# Mutating a minibinder against an HMA domain-containing protein

The target is an HMA domain-containing protein from Chlamydomonadales, possibly just one domain of it.

Target sequence: MMRAGADGAEVKISIEGMMCDGCSSRIEKVLKGMESVKNVNVSLEGKVATIQLAKEAAGSPEAVAAAAALVDTINSIGFDAKLSQ

Starting minibinder: SKRRAVARVKRMVERIENEKMAEAAHREFDRALKANPTEDADEFMDAFHGAMMNYIRRARRNRARGDERGIREAREEAKRRMKRTLRRFLAQ

Predicted structure:
């Protein structure tokens, strides 16, 4: 039985500065353009983005680097993002 | 219409007195962009959002040190940037 969990880690990022659906859509569009990203959910109400990495295993150095790159990318387009606990 | 939507946002921008009003203007601009699609929508959103966030950050910083003039200057700068973005959007 193959697990659908052949996917990489799940990353949660808290984001300040999302005021409307345009903001959340903008972030979603930018993150979906990143190679490491399999899926993105951006919650305007929750102020959080949940990202499914394509390959990077949870706890691996690759997942840590990918998560940092996600945060940097969101910040580069004008929001205030940090990894969520 | 695009002209009416821009005029509405411009009136909101002119009346901005605090961060919450800047946020409301941003929400109304998003509505205007959705109703009037353009190839440059991401650019206009980034510019308007950036103006709002710059104001919010500067106002927070200046309020913490009691700098009322700095708050007013940040607000007026944001209004100028927002109005510039609206002019570019309308011209599309």
């Amino acid at each position: 039985m193959m697990r659908a969990g052949a996917d990489g880690a799940e990353v949660k990022i808290s984001i300040e500065g999302m005021m409307c659906d345009g903001c959340s859509s903008r972030i979603e569009k930018v993150l979906k353009g990143m190679e490491s990203v399999k899926n993105v959910n951006v919650s305007l109400e929750g102020k959080v983005a949940t990202i499914q990495l394509a390959k990077e295993a949870a706890g691996s150095p690759e997942a840590v680097a990918a998560a940092a790159a996600l945060v940097d990318t969101i910040n580069s387009i004008g929001f205030d993002a940090k990894l969520s606990q | 219409s695009k002209r009416r939507a821009v005029a509405r946002v411009k009136r909101m921008v002119e009346r901005i007195e605090n961060e919450k009003m800047a946020e409301a203007a941003h929400r109304e601009f998003d509505r205007a962009l959705k109703a009037n699609p353009t190839e440059d929508a991401d650019e206009f959103m980034d510019a308007f959002h950036g103006a709002m966030m710059n104001y919010i950050r500067r106002a927070r910083r200046n309020r913490a040190r009691g700098d009322e003039r700095g708050i007013r200057e940040a607000r007026e700068e944001a209004k100028r940037r927002m109005k510039r973005t609206l002019r570019r959007f309308l011209a599309q």

All structures here are predicted, and each binding outcome is computed from their interfaces rather than measured.

## Step 1: E23R+K34R

With E23R+K34R, predicted binding is weaker than for the starting design, which remains the parent. Both mutations lie in the binder's second helix. R23 rests against target M19 as E23 does, and R34, like K34, only grazes target D21 and G22. These unchanged contacts do not explain the decline.

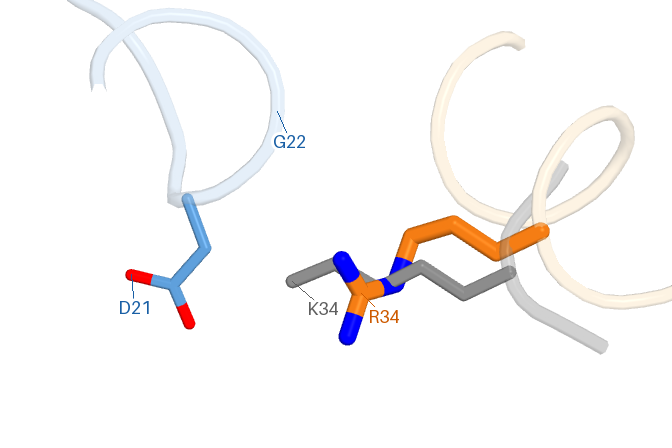
K34R near target D21 and G22, with the old side chain gray, the new one orange and target residues blue. Throughout, dashed lines are the polar contacts of just the one model drawn; the text counts only contacts that most of the models share.

## Step 2: E23W

Predicted affinity falls sharply with E23W, and the parent stays. E23 lies against M19 in a target loop, but the tryptophan variant has no reliable modelled pose. An indole ring can pair well with methionine, yet here it may be too bulky.

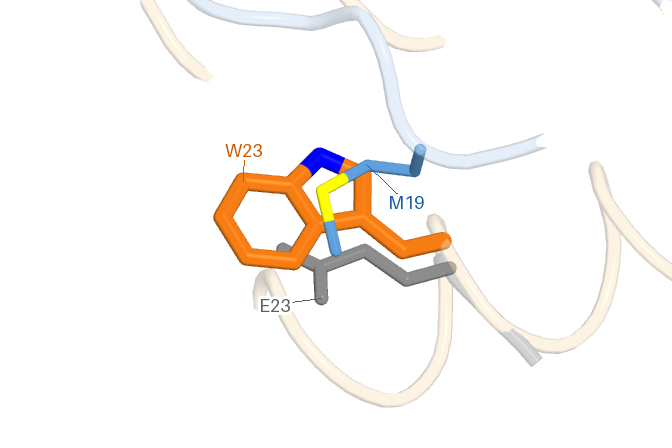
E23W beside target M19.

## Step 3: D42P+H49L

D42P+H49L, in the binder's third helix, is far inferior by the score and is discarded. In the parent, D42 forms salt bridges with target R26 and K29, while H49 hydrogen bonds to the backbone of target G17 and lies against G78 and F79. The variant cannot be placed with confidence. Proline removes the charge and may disturb the helix, and leucine has no side-chain hydrogen bond to offer, so either could be responsible.

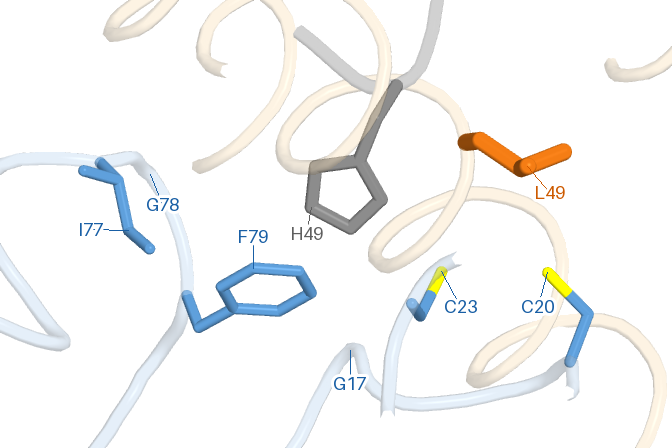
H49L among target G17, C20, C23, I77, G78 and F79.

## Step 4: K34R+D42E

K34R+D42E lowers predicted affinity, so neither mutation is kept. R34 again just brushes target D21 and G22. E42 retains the salt bridge to target K29 but loses the bridge and packing that D42 has with R26, and binder H26 leaves target M19. The longer acid may be poorly spaced to serve both basic residues, though its effect is not isolated.

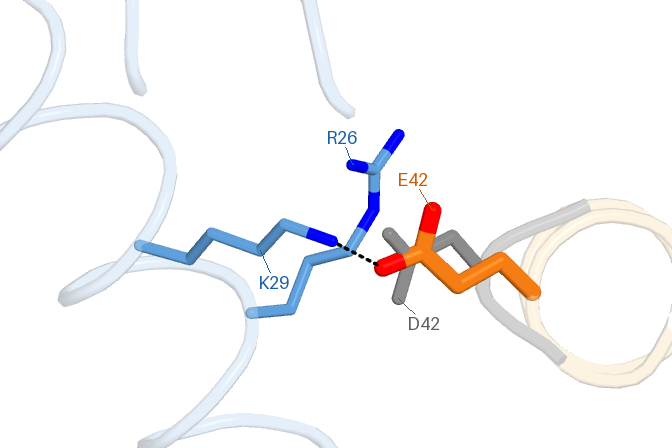
D42E with target R26 and K29.

## Step 5: I56D

Predicted binding weakens with I56D, and the parent is unchanged. I56, in the third helix, touches target M19 only lightly, and D56 makes no lasting target contact. Binder H26 also loses M19. A charge here may unsettle the greasy surroundings that methionine prefers.

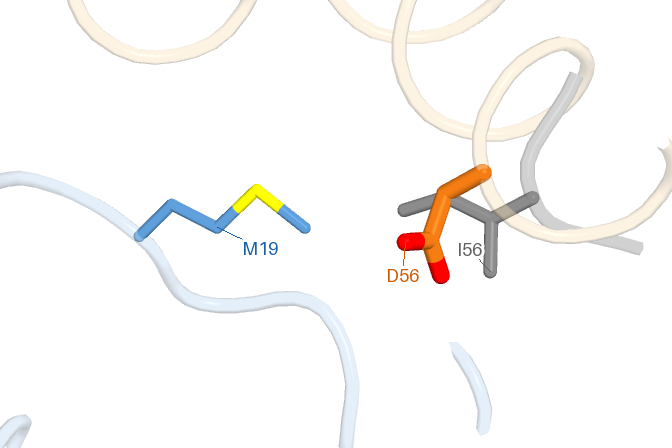
I56D near target M19.

## Step 6: M45Y

M45Y gives much lower predicted affinity and is dropped. M45, in the third helix, sits against G22 on a target helix, whereas the tyrosine variant has no dependable pose. Glycine lets a partner approach closely, and the long, rigid tyrosine may not fit that narrow gap.

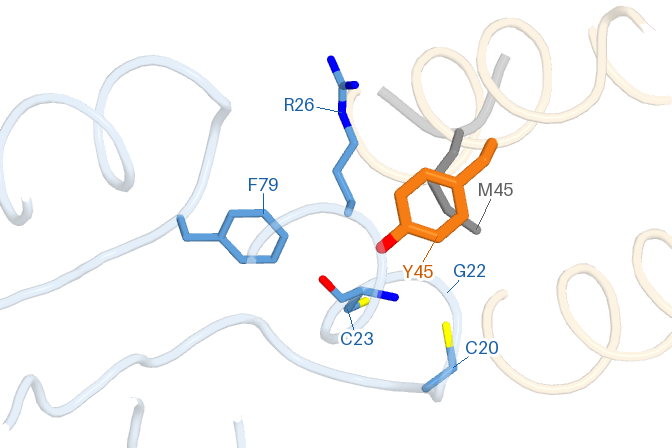
M45Y with target C20, G22, C23, R26 and F79.

## Step 7: K34Y+H49M

For K34Y+H49M, predicted binding is far weaker, and the parent stands. The bound arrangement becomes uncertain. Methionine cannot reproduce the hydrogen bond from H49 to target G17, while tyrosine removes a positive charge near target D21. Both poor variants at binder position 49 so far are nonpolar, but each comes with a second mutation.

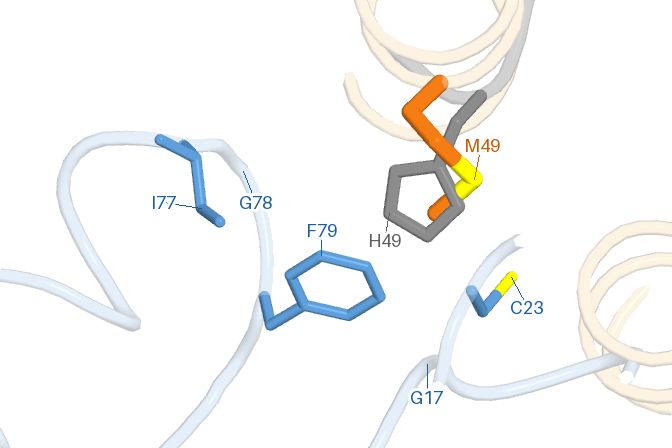
H49M, laid onto the parent's pose, with target G17, C23, I77, G78 and F79.

## Step 8: K34D

K34D is much inferior by the score and is not retained. Although K34 only skims target D21 and G22, aspartate here leaves no trustworthy pose. One plausible cause is repulsion from D21, since charges act beyond direct contact.

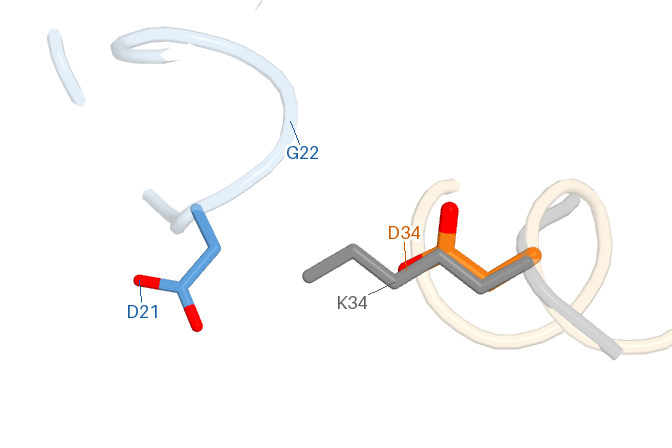
K34D near target D21 and G22.

## Step 9: R57F

Predicted affinity drops steeply with R57F, so the starting design is still the parent. R57, in the third helix, hydrogen bonds to the backbone of target G78 and forms a salt bridge with D80 on a target strand. Phenylalanine can do neither, which probably explains why the variant finds no convincing pose.

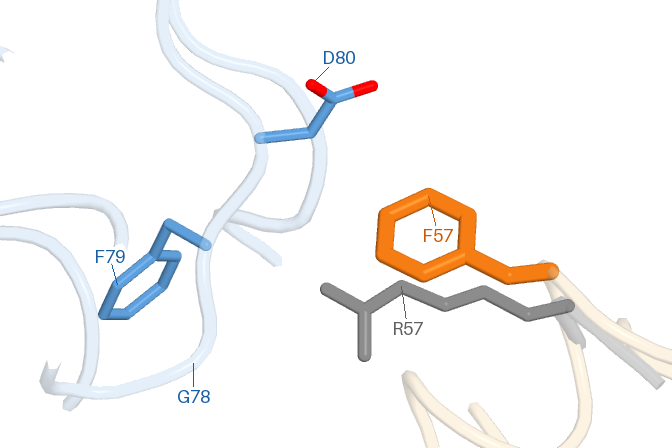
R57F with target G78, F79 and D80.

## Step 10: M45H

Predicted affinity rises sharply with M45H, which becomes the parent. Where M45 meets only target G22, H45 nestles against G22, C23 and R26. Binder H26 also gains contact with target C20 and C23. Smaller than tyrosine and flatter than methionine, histidine seems to fit this stretch of target helix and let its neighbours settle closer.

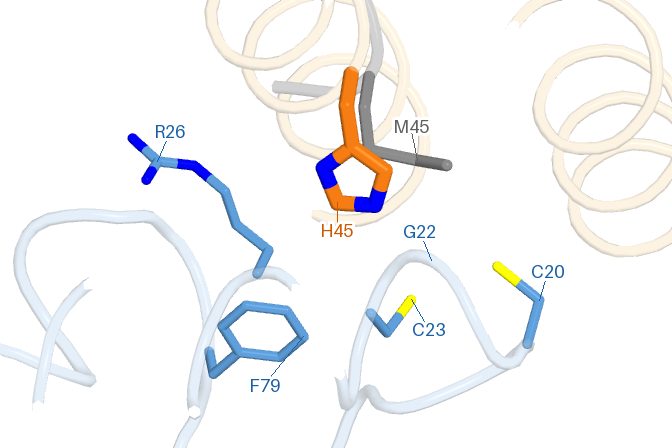
M45H with target C20, G22, C23, R26 and F79.

## Step 11: E23R

E23R alone is inferior by the score to the M45H parent and is set aside. Both side chains lie against target M19, so the contacts offer no explanation. The result does suggest that E23R contributes to the decline in step 1.

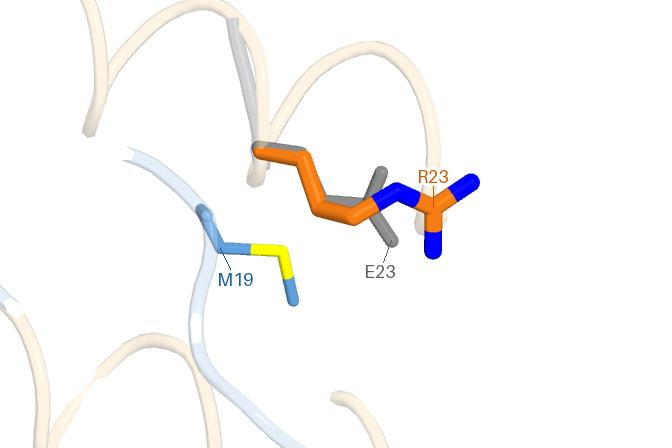
E23R beside target M19.

## Step 12: E14D

Predicted binding is essentially unchanged by E14D, and the parent keeps E14. This position in the binder's first helix has no consistent target contact with either acid, so shortening it has little to disturb.

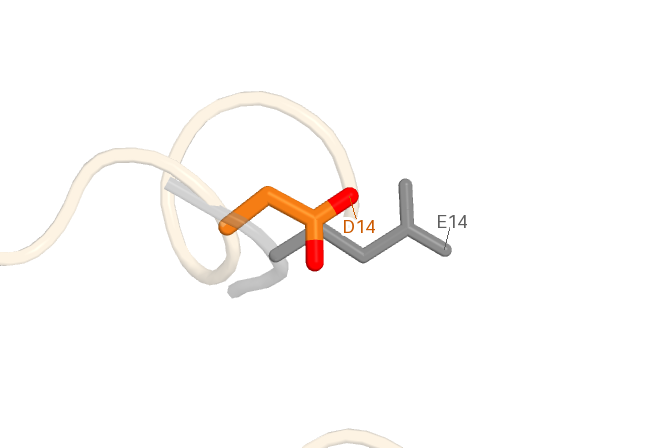
E14D, with no target residue close enough to draw.

## Step 13: D67N

D67N is about level with the parent by the score and is not adopted. Neither aspartate nor asparagine in this binder loop engages the target steadily, and the charge appears to matter little.

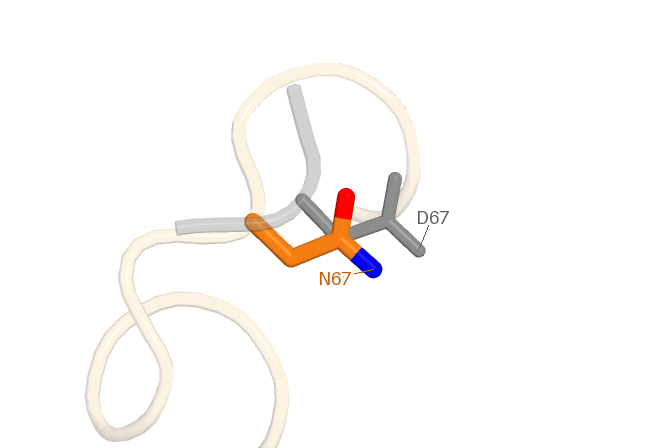
D67N, with no target residue near enough to show.

## Step 14: A24E+M52A

Predicted binding is stronger with A24E+M52A, and both mutations join M45H in the new parent. Position 24, in the second helix, has no regular target contact before or after. In the third helix, A52 still touches target M19, as M52 does. Binder R27 gains a hydrogen bond to the M19 backbone and contact with target C20, and binder H49 now reaches M19, although binder H26 loses target C23. The small alanine may give the target loop room to settle, but neither mutation is tested alone.

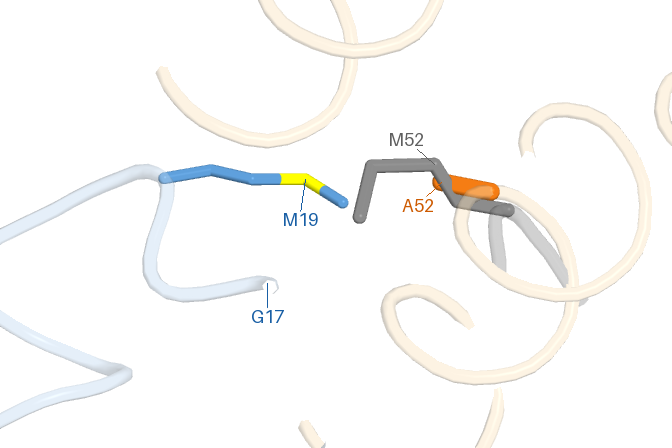
M52A with target G17 and M19.

## Step 15: M53V

M53V has lower predicted affinity than the new parent and is left behind. M53, in the third helix, covers target G17 and M19, whereas V53 only brushes M19 and G78. Binder H49 moves its hydrogen bond from target G17 to G78 and loses M19, while binder H26 shifts from target C20 to C23. The short, branched valine probably lacks the reach to hold this loop.

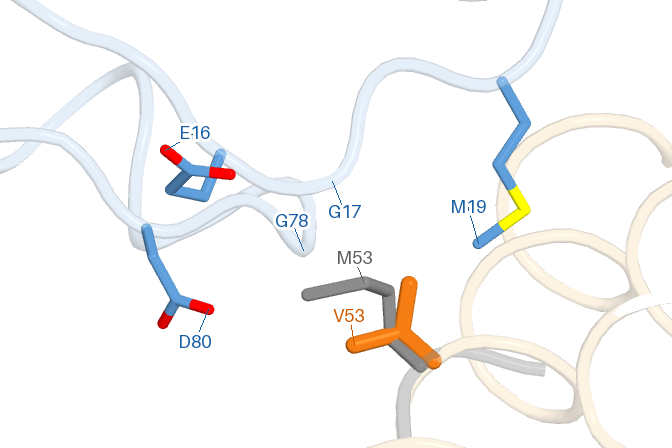
M53V with target E16, G17, M19, G78 and D80.

## Step 16: R27Y+D46I

Predicted affinity falls with R27Y+D46I, and the parent is retained. Y27, in the second helix, keeps contact with target C20 but loses the hydrogen bond to the M19 backbone. I46, in the third, leans on target R26 in place of a salt bridge, and binder D42 loses its hold on both R26 and K29. New packing by binder H45 on target C20 and binder H49 on target C23 apparently cannot make up for the polar losses. The two mutations' shares are unknown.

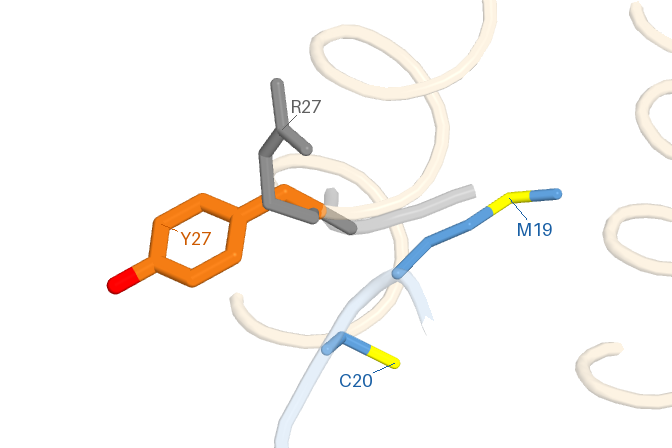
R27Y with target M19 and C20.

## Step 17: M53L

M53L makes predicted binding much weaker and is rejected. L53 keeps target G17 but loses M19. Three hydrogen bonds to the target backbone disappear: binder R27 to M19, H49 to G17 and R57 to G78. In return, H49 bonds to G78 and binder H26 touches target C23. As with valine, a branched side chain seems a poor substitute for the slender, flexible methionine.

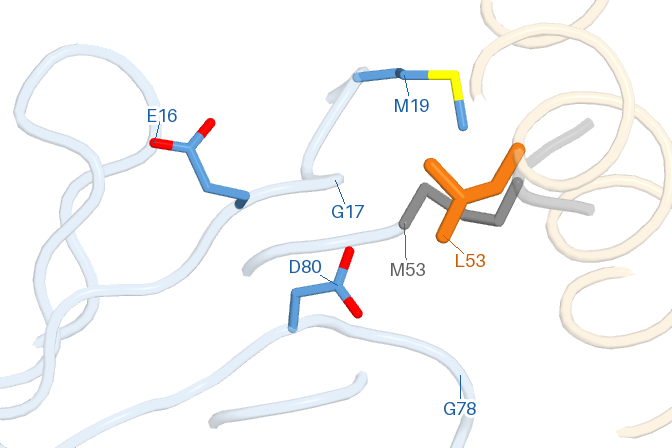
M53L with target E16, G17, M19, G78 and D80.

## Step 18: H49Q

H49Q is inferior by the score, so the parent keeps H49. Glutamine preserves the hydrogen bond to target G17 and the contact with F79, and adds a bond and packing with G78, but it loses M19. Binder R57 moves its backbone hydrogen bond from target G78 to F79, and binder H26 loses target C20. Hydrogen bonding alone appears insufficient here, and the shape of the histidine ring may matter too.

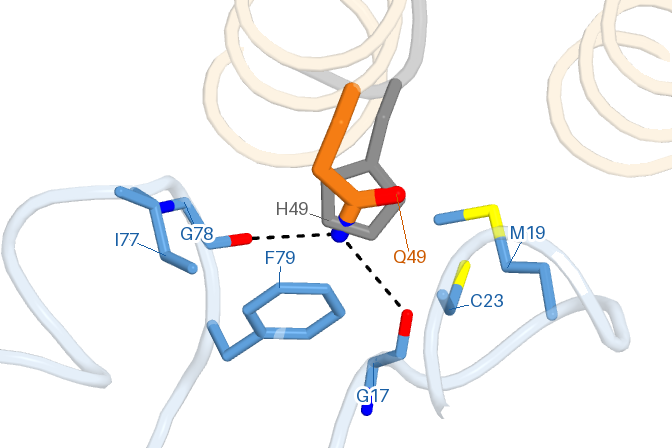
H49Q with target G17, M19, C23, I77, G78 and F79.

## The resulting design

The best design carries A24E+M45H+M52A. Its predicted binding is far stronger than that of the starting design, and its interface is modelled with confidence.

Final sequence: SKRRAVARVKRMVERIENEKMAEEAHREFDRALKANPTEDADEFHDAFHGAAMNYIRRARRNRARGDERGIREAREEAKRRMKRTLRRFLAQ

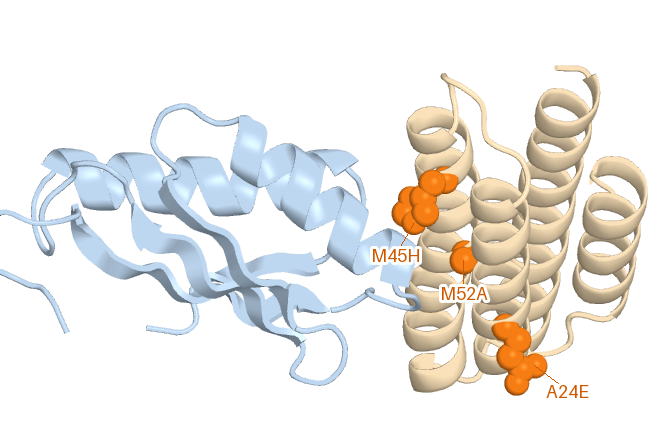
The whole final complex, with the target pale blue, the binder pale orange and the side chains at A24E, M45H and M52A as orange spheres.

## What this target wants from a binder

The predictions favor a close fit around the target's G17, M19 and C20 loop and the adjoining helix. Histidine at binder position 45, against target G22, C23 and R26, gives the clearest gain. Binder E23, H26, R27, H49, A52 and M53 surround target M19, and binder D30 touches target C20 and hydrogen bonds to the G22 backbone. Position 53 does best with unbranched methionine and position 49 with histidine, while alanine at 52 is favored in company with E24.

They also favor matched charges at the edges: binder D42 and D46 facing target R26, with D42 also reaching K29, and binder R57 facing target D80 and the G78 backbone. Variants that give up these salt bridges, or the backbone hydrogen bonds from binder R27 and H49, all fare worse in the predictions. The binder substitutions to avoid are tryptophan or arginine at 23, tyrosine at 45, valine or leucine at 53, phenylalanine at 57, and aspartate at 34 or 56, where even glancing contacts appear to count.